# Variants of a minibinder against an acyl-CoA thioesterase

The target was an acyl-CoA thioesterase from Alphaproteobacteria.

Target sequence: MDDRPDHLADFAFTHPLRVRWAELDPQRIVFNAHYLTYFDVALSEYLRAIGCKSPEGLGQHGCDIVLAHAELDFRGSARQDDALTLAARVARLGRTSLTFRMGCFRGQQLLVAARMVYVNVTLGEHKPVPPPPAFLARILGFERIAPDGAATPPPA

Starting minibinder, 68 residues: SSEREEEKREATAELEELMARFPITMAALQAAHDAAGEEDKEYYRQLMEAVTEVYGARMGDAIRRILQ

Folding the sequences together gives this model.
């Protein structure tokens, strides 16, 4: 995980979420695996916010992003009826990858920090390919903090 | 403060953020373009054009909301 802690103000994208009882484990806190589902929602809503909801965003270019790596740091627990804020930003752009930093906040308190790496792949063969320039441009025009590695040459 | 004044403040803040980020983003893309091999320079040119278009559209929208 990056050394610097994320603050809610770092994110141009946020999405409200209320915890449901079905998401609770026997200790009456959100079962850890559900945070991956929350962050998948955050990705989908992020793409909608920049005008790139699949399939219209990447699918028209013959590609889509797939999750390749996830790291979660559990700093606090969410409970039934907590009003949470999901936050997501693209922190790094690789040649064929996008690294998101995501967070699950209660108020200003970061409960779960995540680093999610997606790889852009062709729809048929799942071959890694650079994202289309139009897709990257929407990200670069949206983010409050410029992603590291903002442009990387396509693979040879 | 009115609903109109709040919208003007939001649009002004957005415009300021866009104006601050645009040159930083373009400088990074220009550096990548200049470092790239010849066959890759067209990709970066297209990316810089697309980024300029996105920023231009967002700045124009913010300006319209300020002036309305």
């Amino acid at each position: 995980m990056d050394d610097r802690p994320d603050h809610l103000a770092d994110f141009a994208f946020t999405h409200p979420l209320r915890v449901r009882w079905a998401e609770l484990d026997p200790q009456r806190i959100v079962f850890n695996a559900h945070y991956l589902t929350y962050f998948d929602v955050a990705l989908s809503e992020y793409l909608r916010a920049i005008g790139c909801k699949s399939p219209e965003g990447l699918g028209q270019h013959g590609c889509d992003i797939v999750l390749a790596h996830a790291e979660l740091d559990f700093r606090g627990s969410a409970r039934q009826d907590d009003a949470l804020t999901l936050a997501a930003r693209v922190a790094r752009l690789g040649r064929t990858s996008l690294t998101f930093r995501m967070g699950c906040f209660r108020g200003q308190q970061l409960l779960v920090a995540a680093r999610m790496v997606y790889v852009n792949v062709t729809l048929g063969e799942h071959k890694p390919v650079p994202p289309p320039p139009a897709f990257l441009a929407r990200i670069l025009g949206f983010e409050r903090i410029a992603p590291d590695g903002a442009a990387t040459p396509p693979p040879a | 403060s009115s609903e109109r004044e709040e919208e003007k403040r939001e649009a002004t803040a957005e415009l300021e953020e866009l104006m601050a980020r645009f040159p930083i983003t373009m400088a990074a893309l220009q550096a990548a373009h200049d470092a790239a091999g010849e066959e890759d320079k067209e990709y970066y040119r297209q990316l810089m054009e697309a980024v300029t278009e996105v920023y231009g559209a967002r700045m124009g929208d913010a300006i319209r909301r300020i002036l309305q």

All structures and outcomes here were computed rather than measured, with binding predicted from a model's scoring of the interface.

## Round 1: p.Val54Tyr

The change p.Val54Tyr was predicted to weaken binding relative to the start. In the binder's second helix, Val54 had rested against target Ala137 and Arg138. With tyrosine there, the binder could not be placed reliably, perhaps because the ring was too bulky. The start remained the working design.

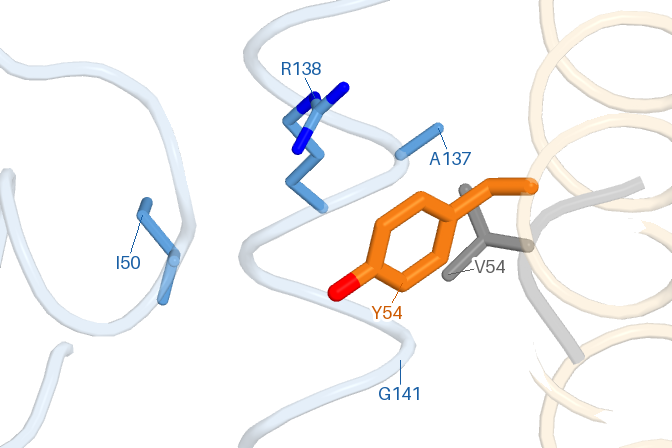
Binder change p.Val54Tyr, with the old side chain in gray, the new one in orange, and target residues including Ala137, Arg138 and Gly141 in blue. Dashes in these pictures mark polar contacts in a single prediction; the description keeps to bonds found in a majority of the models.

## Round 2: p.Arg21Tyr + p.Arg58Tyr

The pair p.Arg21Tyr + p.Arg58Tyr was inferior by the score. Arg21, in the binder's first helix, had hydrogen-bonded to the backbone of target Gly141, Phe142 and Glu143, and binder Arg58 to that of Gly141. The variant had no dependable pose. Rigid rings may have replaced these flexible donors poorly, though neither change was tested alone.

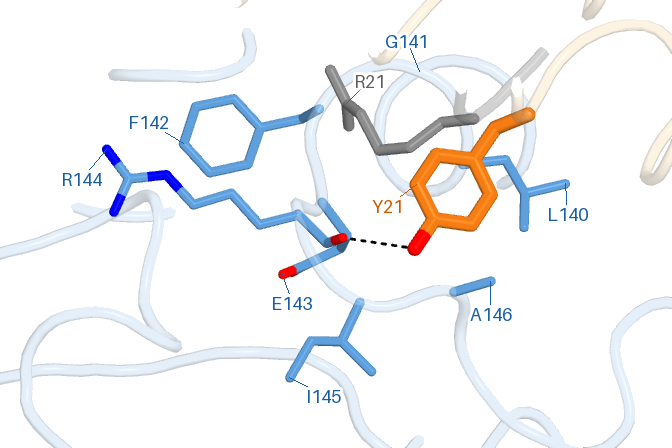
Binder change p.Arg21Tyr beside the target stretch from Leu140 to Ala146.

## Round 3: p.Tyr55Phe

The calculation strongly favored p.Tyr55Phe, which entered the working design. In helix 2, Tyr55 had touched target Gly141 and hydrogen-bonded to the Leu140 backbone, whereas phenylalanine lay against both residues. Binder Arg21 picked up a bond to that Leu140 backbone, and binder Tyr43 reached target Pro130. Binder Glu17 lost its salt bridge to target Arg144, and binder Val51 its contact with Leu140. The site seemed to prefer a nonpolar group, with arginine supplying the backbone's polar partner.

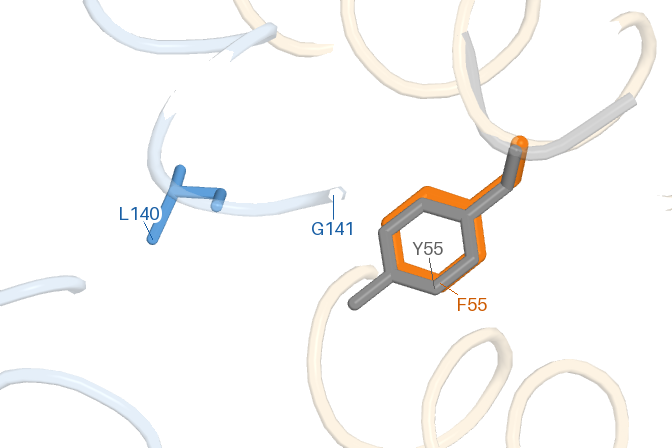
Binder change p.Tyr55Phe with target Leu140 and Gly141.

## Round 4: p.Leu47Tyr + p.Arg58Asn

Together, p.Leu47Tyr + p.Arg58Asn were predicted to strengthen binding, and both were carried forward. Binder Leu47 had contacted target Pro133, Leu136 and Ala137. Tyrosine exchanged Ala137 for Leu140 and added a hydrogen bond to the target's Ala150 backbone, while binder Asn58 preserved arginine's bond to target Gly141.

Elsewhere, binder Leu29 met target Ala151 and binder Ala50 met Pro133, although binder Arg21 and Tyr44 let go of Gly141 and Pro153, respectively. Tyrosine's longer reach was a plausible cause of the gain, but the two changes were not separated.

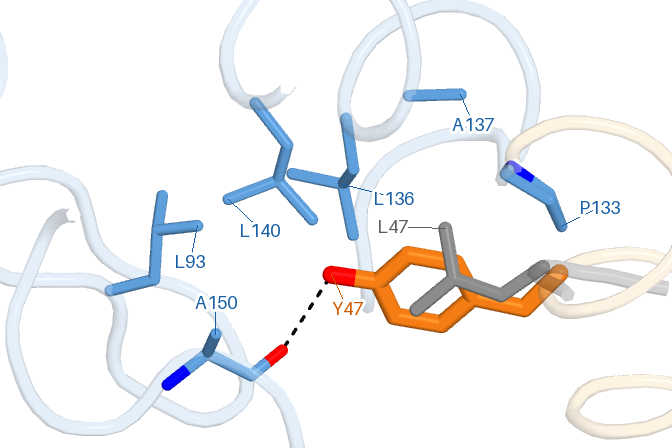
Binder change p.Leu47Tyr among target Pro133, Leu136, Ala137, Leu140 and Ala150.

## Round 5: p.Glu17Asp + p.Leu29Phe

The helix 1 pair p.Glu17Asp + p.Leu29Phe scored as far inferior to the working design. Binder residue 17 only grazed the target in either form. Phe29 extended leucine's contact with target Ala151 to Leu140 and Ala150, but binder Tyr43 lost its hold on target Pro130, Pro131 and Pro133. The larger ring may have shifted the binder, gaining local contact at the expense of another patch.

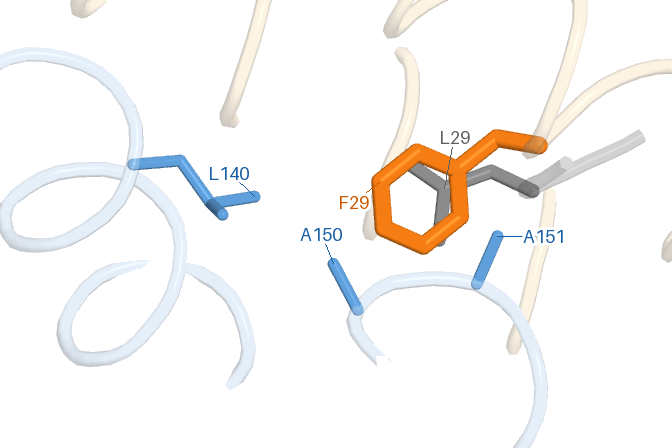
Binder change p.Leu29Phe with target Leu140, Ala150 and Ala151.

## Round 6: p.Arg21Gln

The change p.Arg21Gln was predicted to be tolerated, scoring about level with the working design, which kept its arginine. Binder Arg21 had bonded to the backbone of target Leu140 and Glu143 and leaned on Ala146, whereas glutamine merely brushed Ala146. Those hydrogen bonds apparently added little, possibly because water can satisfy exposed backbone equally well.

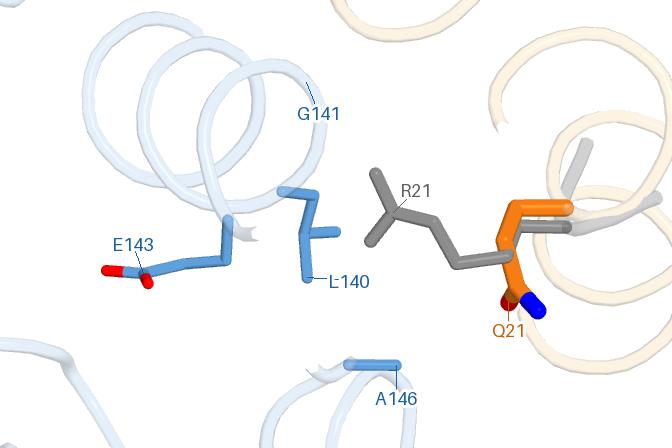
Binder change p.Arg21Gln near target Leu140, Glu143 and Ala146.

## Round 7: p.Tyr44Phe

The calculation strongly disfavored p.Tyr44Phe. In helix 2 of the binder, Tyr44 had hydrogen-bonded to the backbone of target Thr152 and lain against Pro154. Without its hydroxyl, no reliable complex emerged. Since the ring was retained, the result suggested that this bond helped secure the target's C-terminal loop.

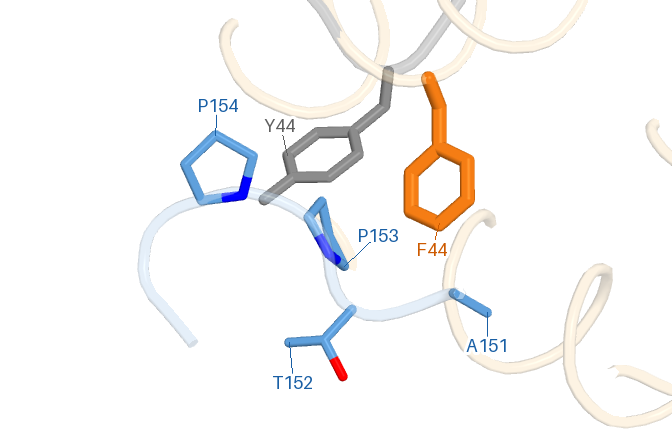
Binder change p.Tyr44Phe alongside target Ala151 to Pro154.

## Round 8: p.Ala32Ile + p.Val51Leu

Combining p.Ala32Ile + p.Val51Leu was predicted to be very damaging. Binder residue 32 kept target Ala151 and added Thr152, while binder residue 51 kept target Ala137 and added Leu140. However, binder Tyr44 came away from target Pro154, and binder Ala50 from Pro133. One or both larger side chains may have propped the surfaces apart.

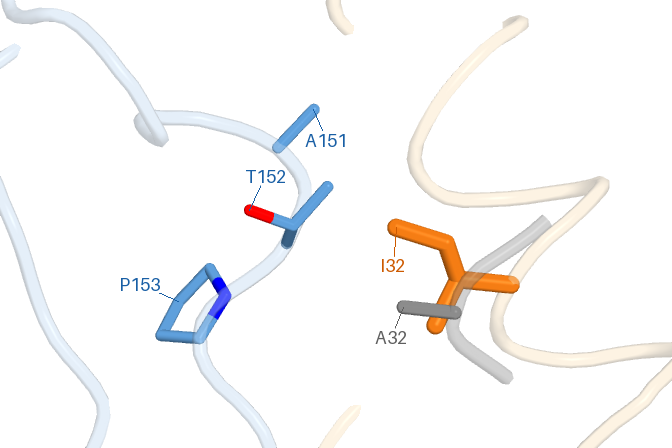
Binder change p.Ala32Ile with target Ala151, Thr152 and Pro153.

## Round 9: p.Val54Tyr

Repeated on the current working design, p.Val54Tyr was far inferior by the score. This time the binder could be placed, and tyrosine retained valine's contacts with target Ala137 and Arg138 while adding Gly141. The contacts did not explain the drop, though a large ring may have fitted awkwardly so close to the target helix.

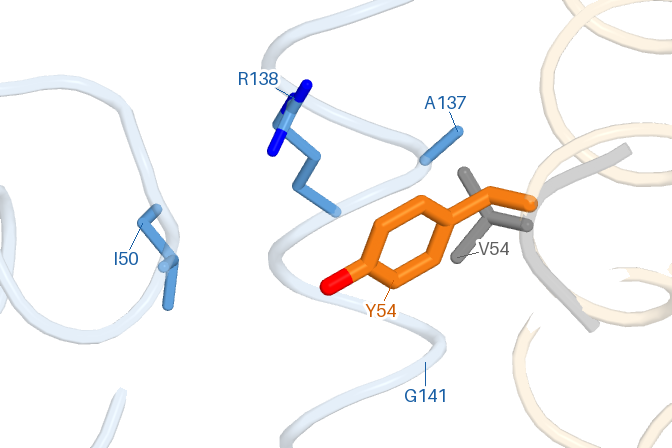
Binder change p.Val54Tyr beside target Ala137, Arg138 and Gly141.

## Round 10: p.Ala50Val

Binding was predicted to weaken sharply with p.Ala50Val. In helix 2, Ala50 had sat against target Pro133. Valine touched Ala134 and Ala137 instead, and binder Gln46 also lost Pro133. A branched side chain probably needed more room than this close approach between helices allowed.

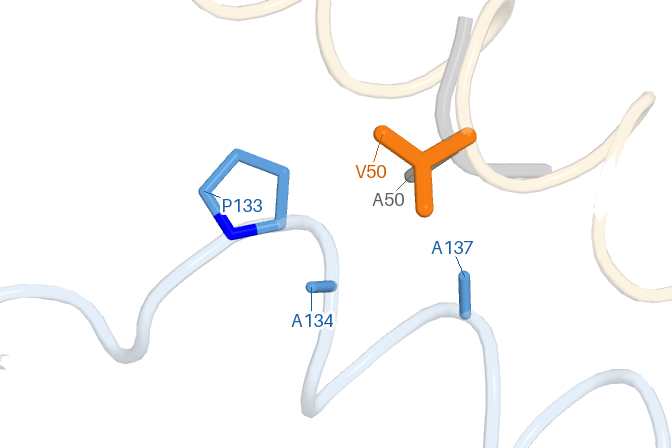
Binder change p.Ala50Val with target Pro133, Ala134 and Ala137.

## Round 11: p.Tyr43Ala

The truncation p.Tyr43Ala was heavily disfavored by the calculation. Binder Tyr43 had covered target Pro130 and Pro133 and hydrogen-bonded to the Pro131 backbone, and the alanine variant gave no trustworthy pose. Aromatic rings pair well with proline rings, and a methyl group presumably replaced neither that surface nor the bond.

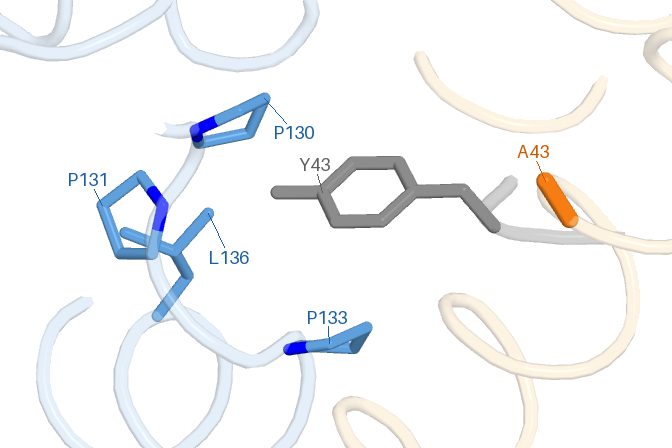
Binder change p.Tyr43Ala, laid onto the earlier design's pose, near target Pro130, Pro131 and Pro133.

## Round 12: p.Arg21Gly + p.Ala28Ile

The variant p.Arg21Gly + p.Ala28Ile was inferior by the score. Glycine made no steady contact, giving up arginine's links to target Leu140, Glu143 and Ala146. Binder Ile28 settled against target Ala151, which alanine had only skimmed. Because glutamine had been tolerated at position 21, the cost may have come from glycine loosening helix 1 or from isoleucine's bulk, more than from the lost bonds.

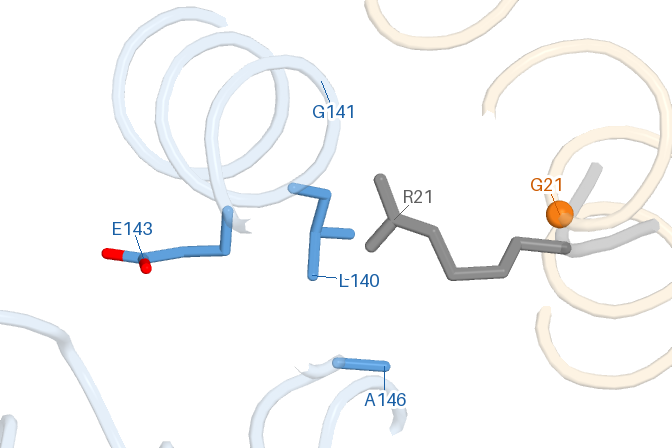
Binder change p.Arg21Gly near target Leu140, Glu143 and Ala146.

## Round 13: p.Tyr47Lys

The change p.Tyr47Lys was predicted to be severely damaging. Binder Tyr47 had spanned target Pro133, Leu136 and Leu140 and bonded to the Ala150 backbone. With lysine, the binder's placement became uncertain, plausibly because burying a charge against that hydrophobic patch was costly.

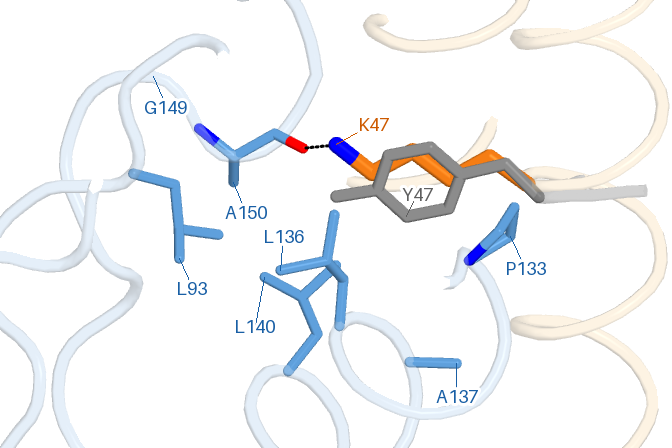
Binder change p.Tyr47Lys among target Pro133, Leu136, Leu140 and Ala150.

## Round 14: p.Val54Leu

By the score, p.Val54Leu was far inferior. Leucine touched the same target residues as valine, Ala137 and Arg138, so the contacts offered no explanation. Taken with both tyrosine results, it suggested that this binder position suited valine's compact shape.

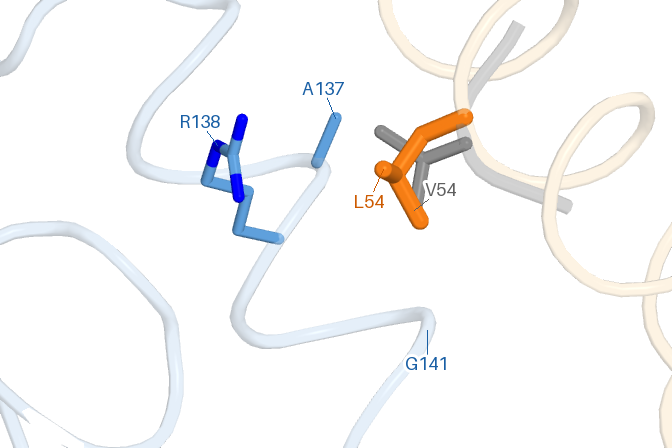
Binder change p.Val54Leu with target Ala137, Arg138 and Gly141.

## Round 15: p.Leu29Lys

A large weakening of binding was predicted for p.Leu29Lys. From helix 1, Leu29 had rested on target Ala151, and the lysine variant could not be positioned with confidence. The target's methyl group offered nothing to offset a charge, which may explain the loss.

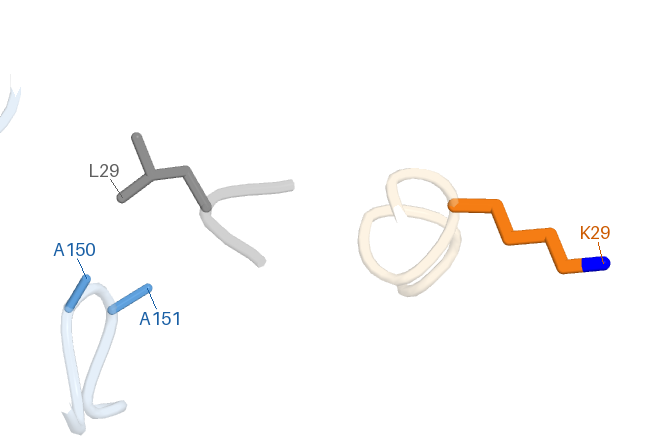
Binder change p.Leu29Lys, laid onto the earlier design's pose, beside target Ala150 and Ala151.

## Round 16: p.Phe55Leu

The change p.Phe55Leu was predicted to be advantageous and joined the working design. Leucine kept phenylalanine's contacts with target Leu140 and Gly141. Binder Arg21 gained a hydrogen bond to the backbone of target Arg144, and binder Tyr44 regained target Pro153. A ring was evidently unnecessary here, and the smaller hydrophobic group may have let the neighboring surfaces settle closer.

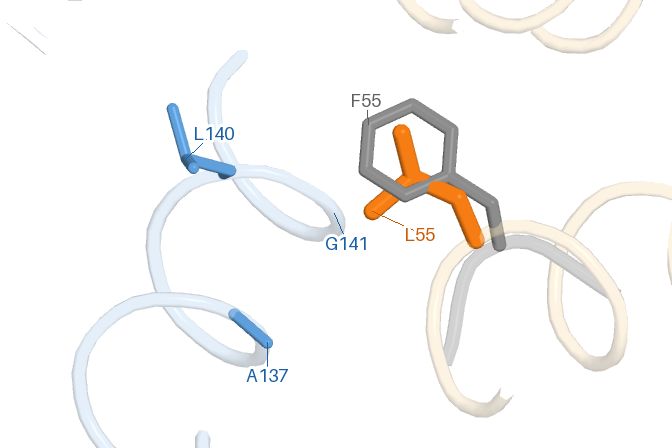
Binder change p.Phe55Leu with target Ala137, Leu140 and Gly141.

## Round 17: p.Tyr43Met

Against the new working design, p.Tyr43Met was strongly disfavored by the calculation. Methionine held none of tyrosine's contacts with target Pro130, Pro131 and Pro133. Binder Gln46 also lost Pro133, and binder Tyr47 lost target Leu140. A flexible hydrophobic chain, like alanine before it, appeared unable to stand in for the ring and its hydroxyl.

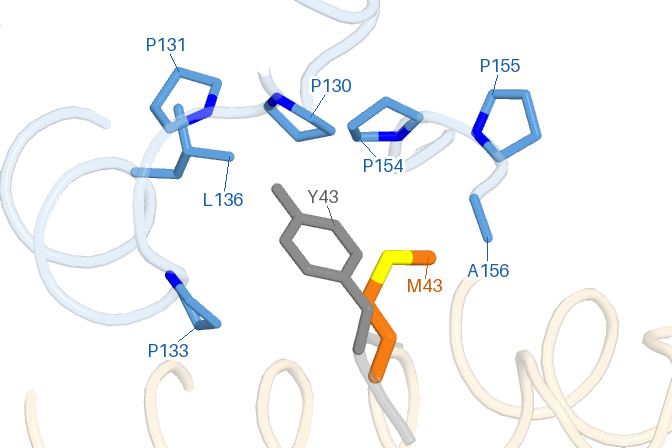
Binder change p.Tyr43Met near target Pro130, Pro131, Pro133 and Pro154.

## Round 18: p.Tyr44Glu + p.Ala50Ile

The pair p.Tyr44Glu + p.Ala50Ile was predicted to be highly damaging and was not kept. Binder Tyr44 had bonded to the backbone of target Thr152 and lain along Pro153 and Pro154, while binder Ala50 had met Pro133. No dependable complex was obtained. Either a charge replacing the ring or crowding at position 50 could have been responsible, in keeping with the earlier single changes at both sites.

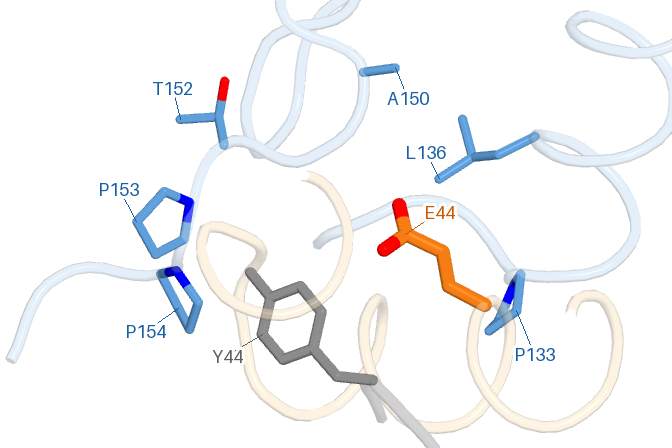
Binder change p.Tyr44Glu, laid onto the earlier design's pose, with target Thr152, Pro153 and Pro154.

## The final design

The best variant was the working design from round 16, which differed from the start by p.Leu47Tyr + p.Tyr55Leu + p.Arg58Asn. It was far superior to the start by the score, and its interface was predicted with confidence.

Final sequence: SSEREEEKREATAELEELMARFPITMAALQAAHDAAGEEDKEYYRQYMEAVTEVLGANMGDAIRRILQ

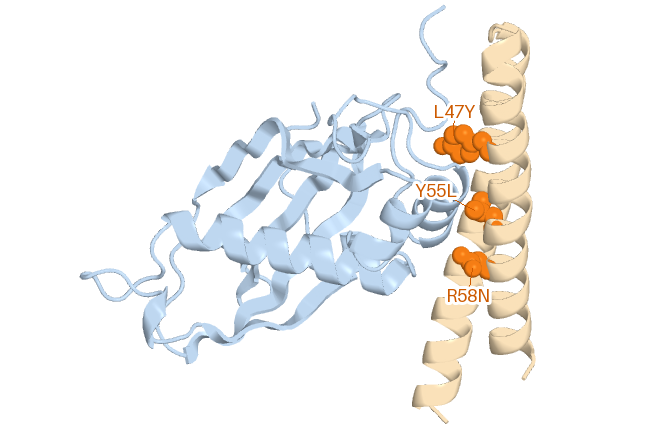
The whole final complex, with the target in pale blue, the binder in pale orange and the side chains that differ from the start as orange spheres.

## What this target wanted from a binder

The predictions favored an interface carried by the binder's second helix, with tyrosines facing the target's proline-rich segments. Binder Tyr43 and Tyr44 each combined ring contact on prolines with a backbone hydrogen bond, to target Pro131 and Thr152 respectively, and even phenylalanine fell far short at position 44. Binder Tyr47 covered target Pro133, Leu136 and Leu140, although its bond to Ala150 was not evident in the final model.

Along the target helix, the calculation preferred compact nonpolar side chains: alanine at binder position 50, valine at 54, and leucine over phenylalanine over tyrosine at 55. Binder Leu29 suited target Ala151. The polar contacts appeared more forgiving, since glutamine was tolerated at binder position 21 and asparagine at 58 kept the bond to target Gly141.

The predictions argued against removing the tyrosines, placing lysine at binder position 29 or 47, and enlarging 50 or 54. Extra bulk at 29, 32 and 51 was also disfavored, though tested only in pairs. Larger side chains often touched more of the target and still ranked lower, so the favored designs were those that fitted closely while preserving the tyrosine contacts.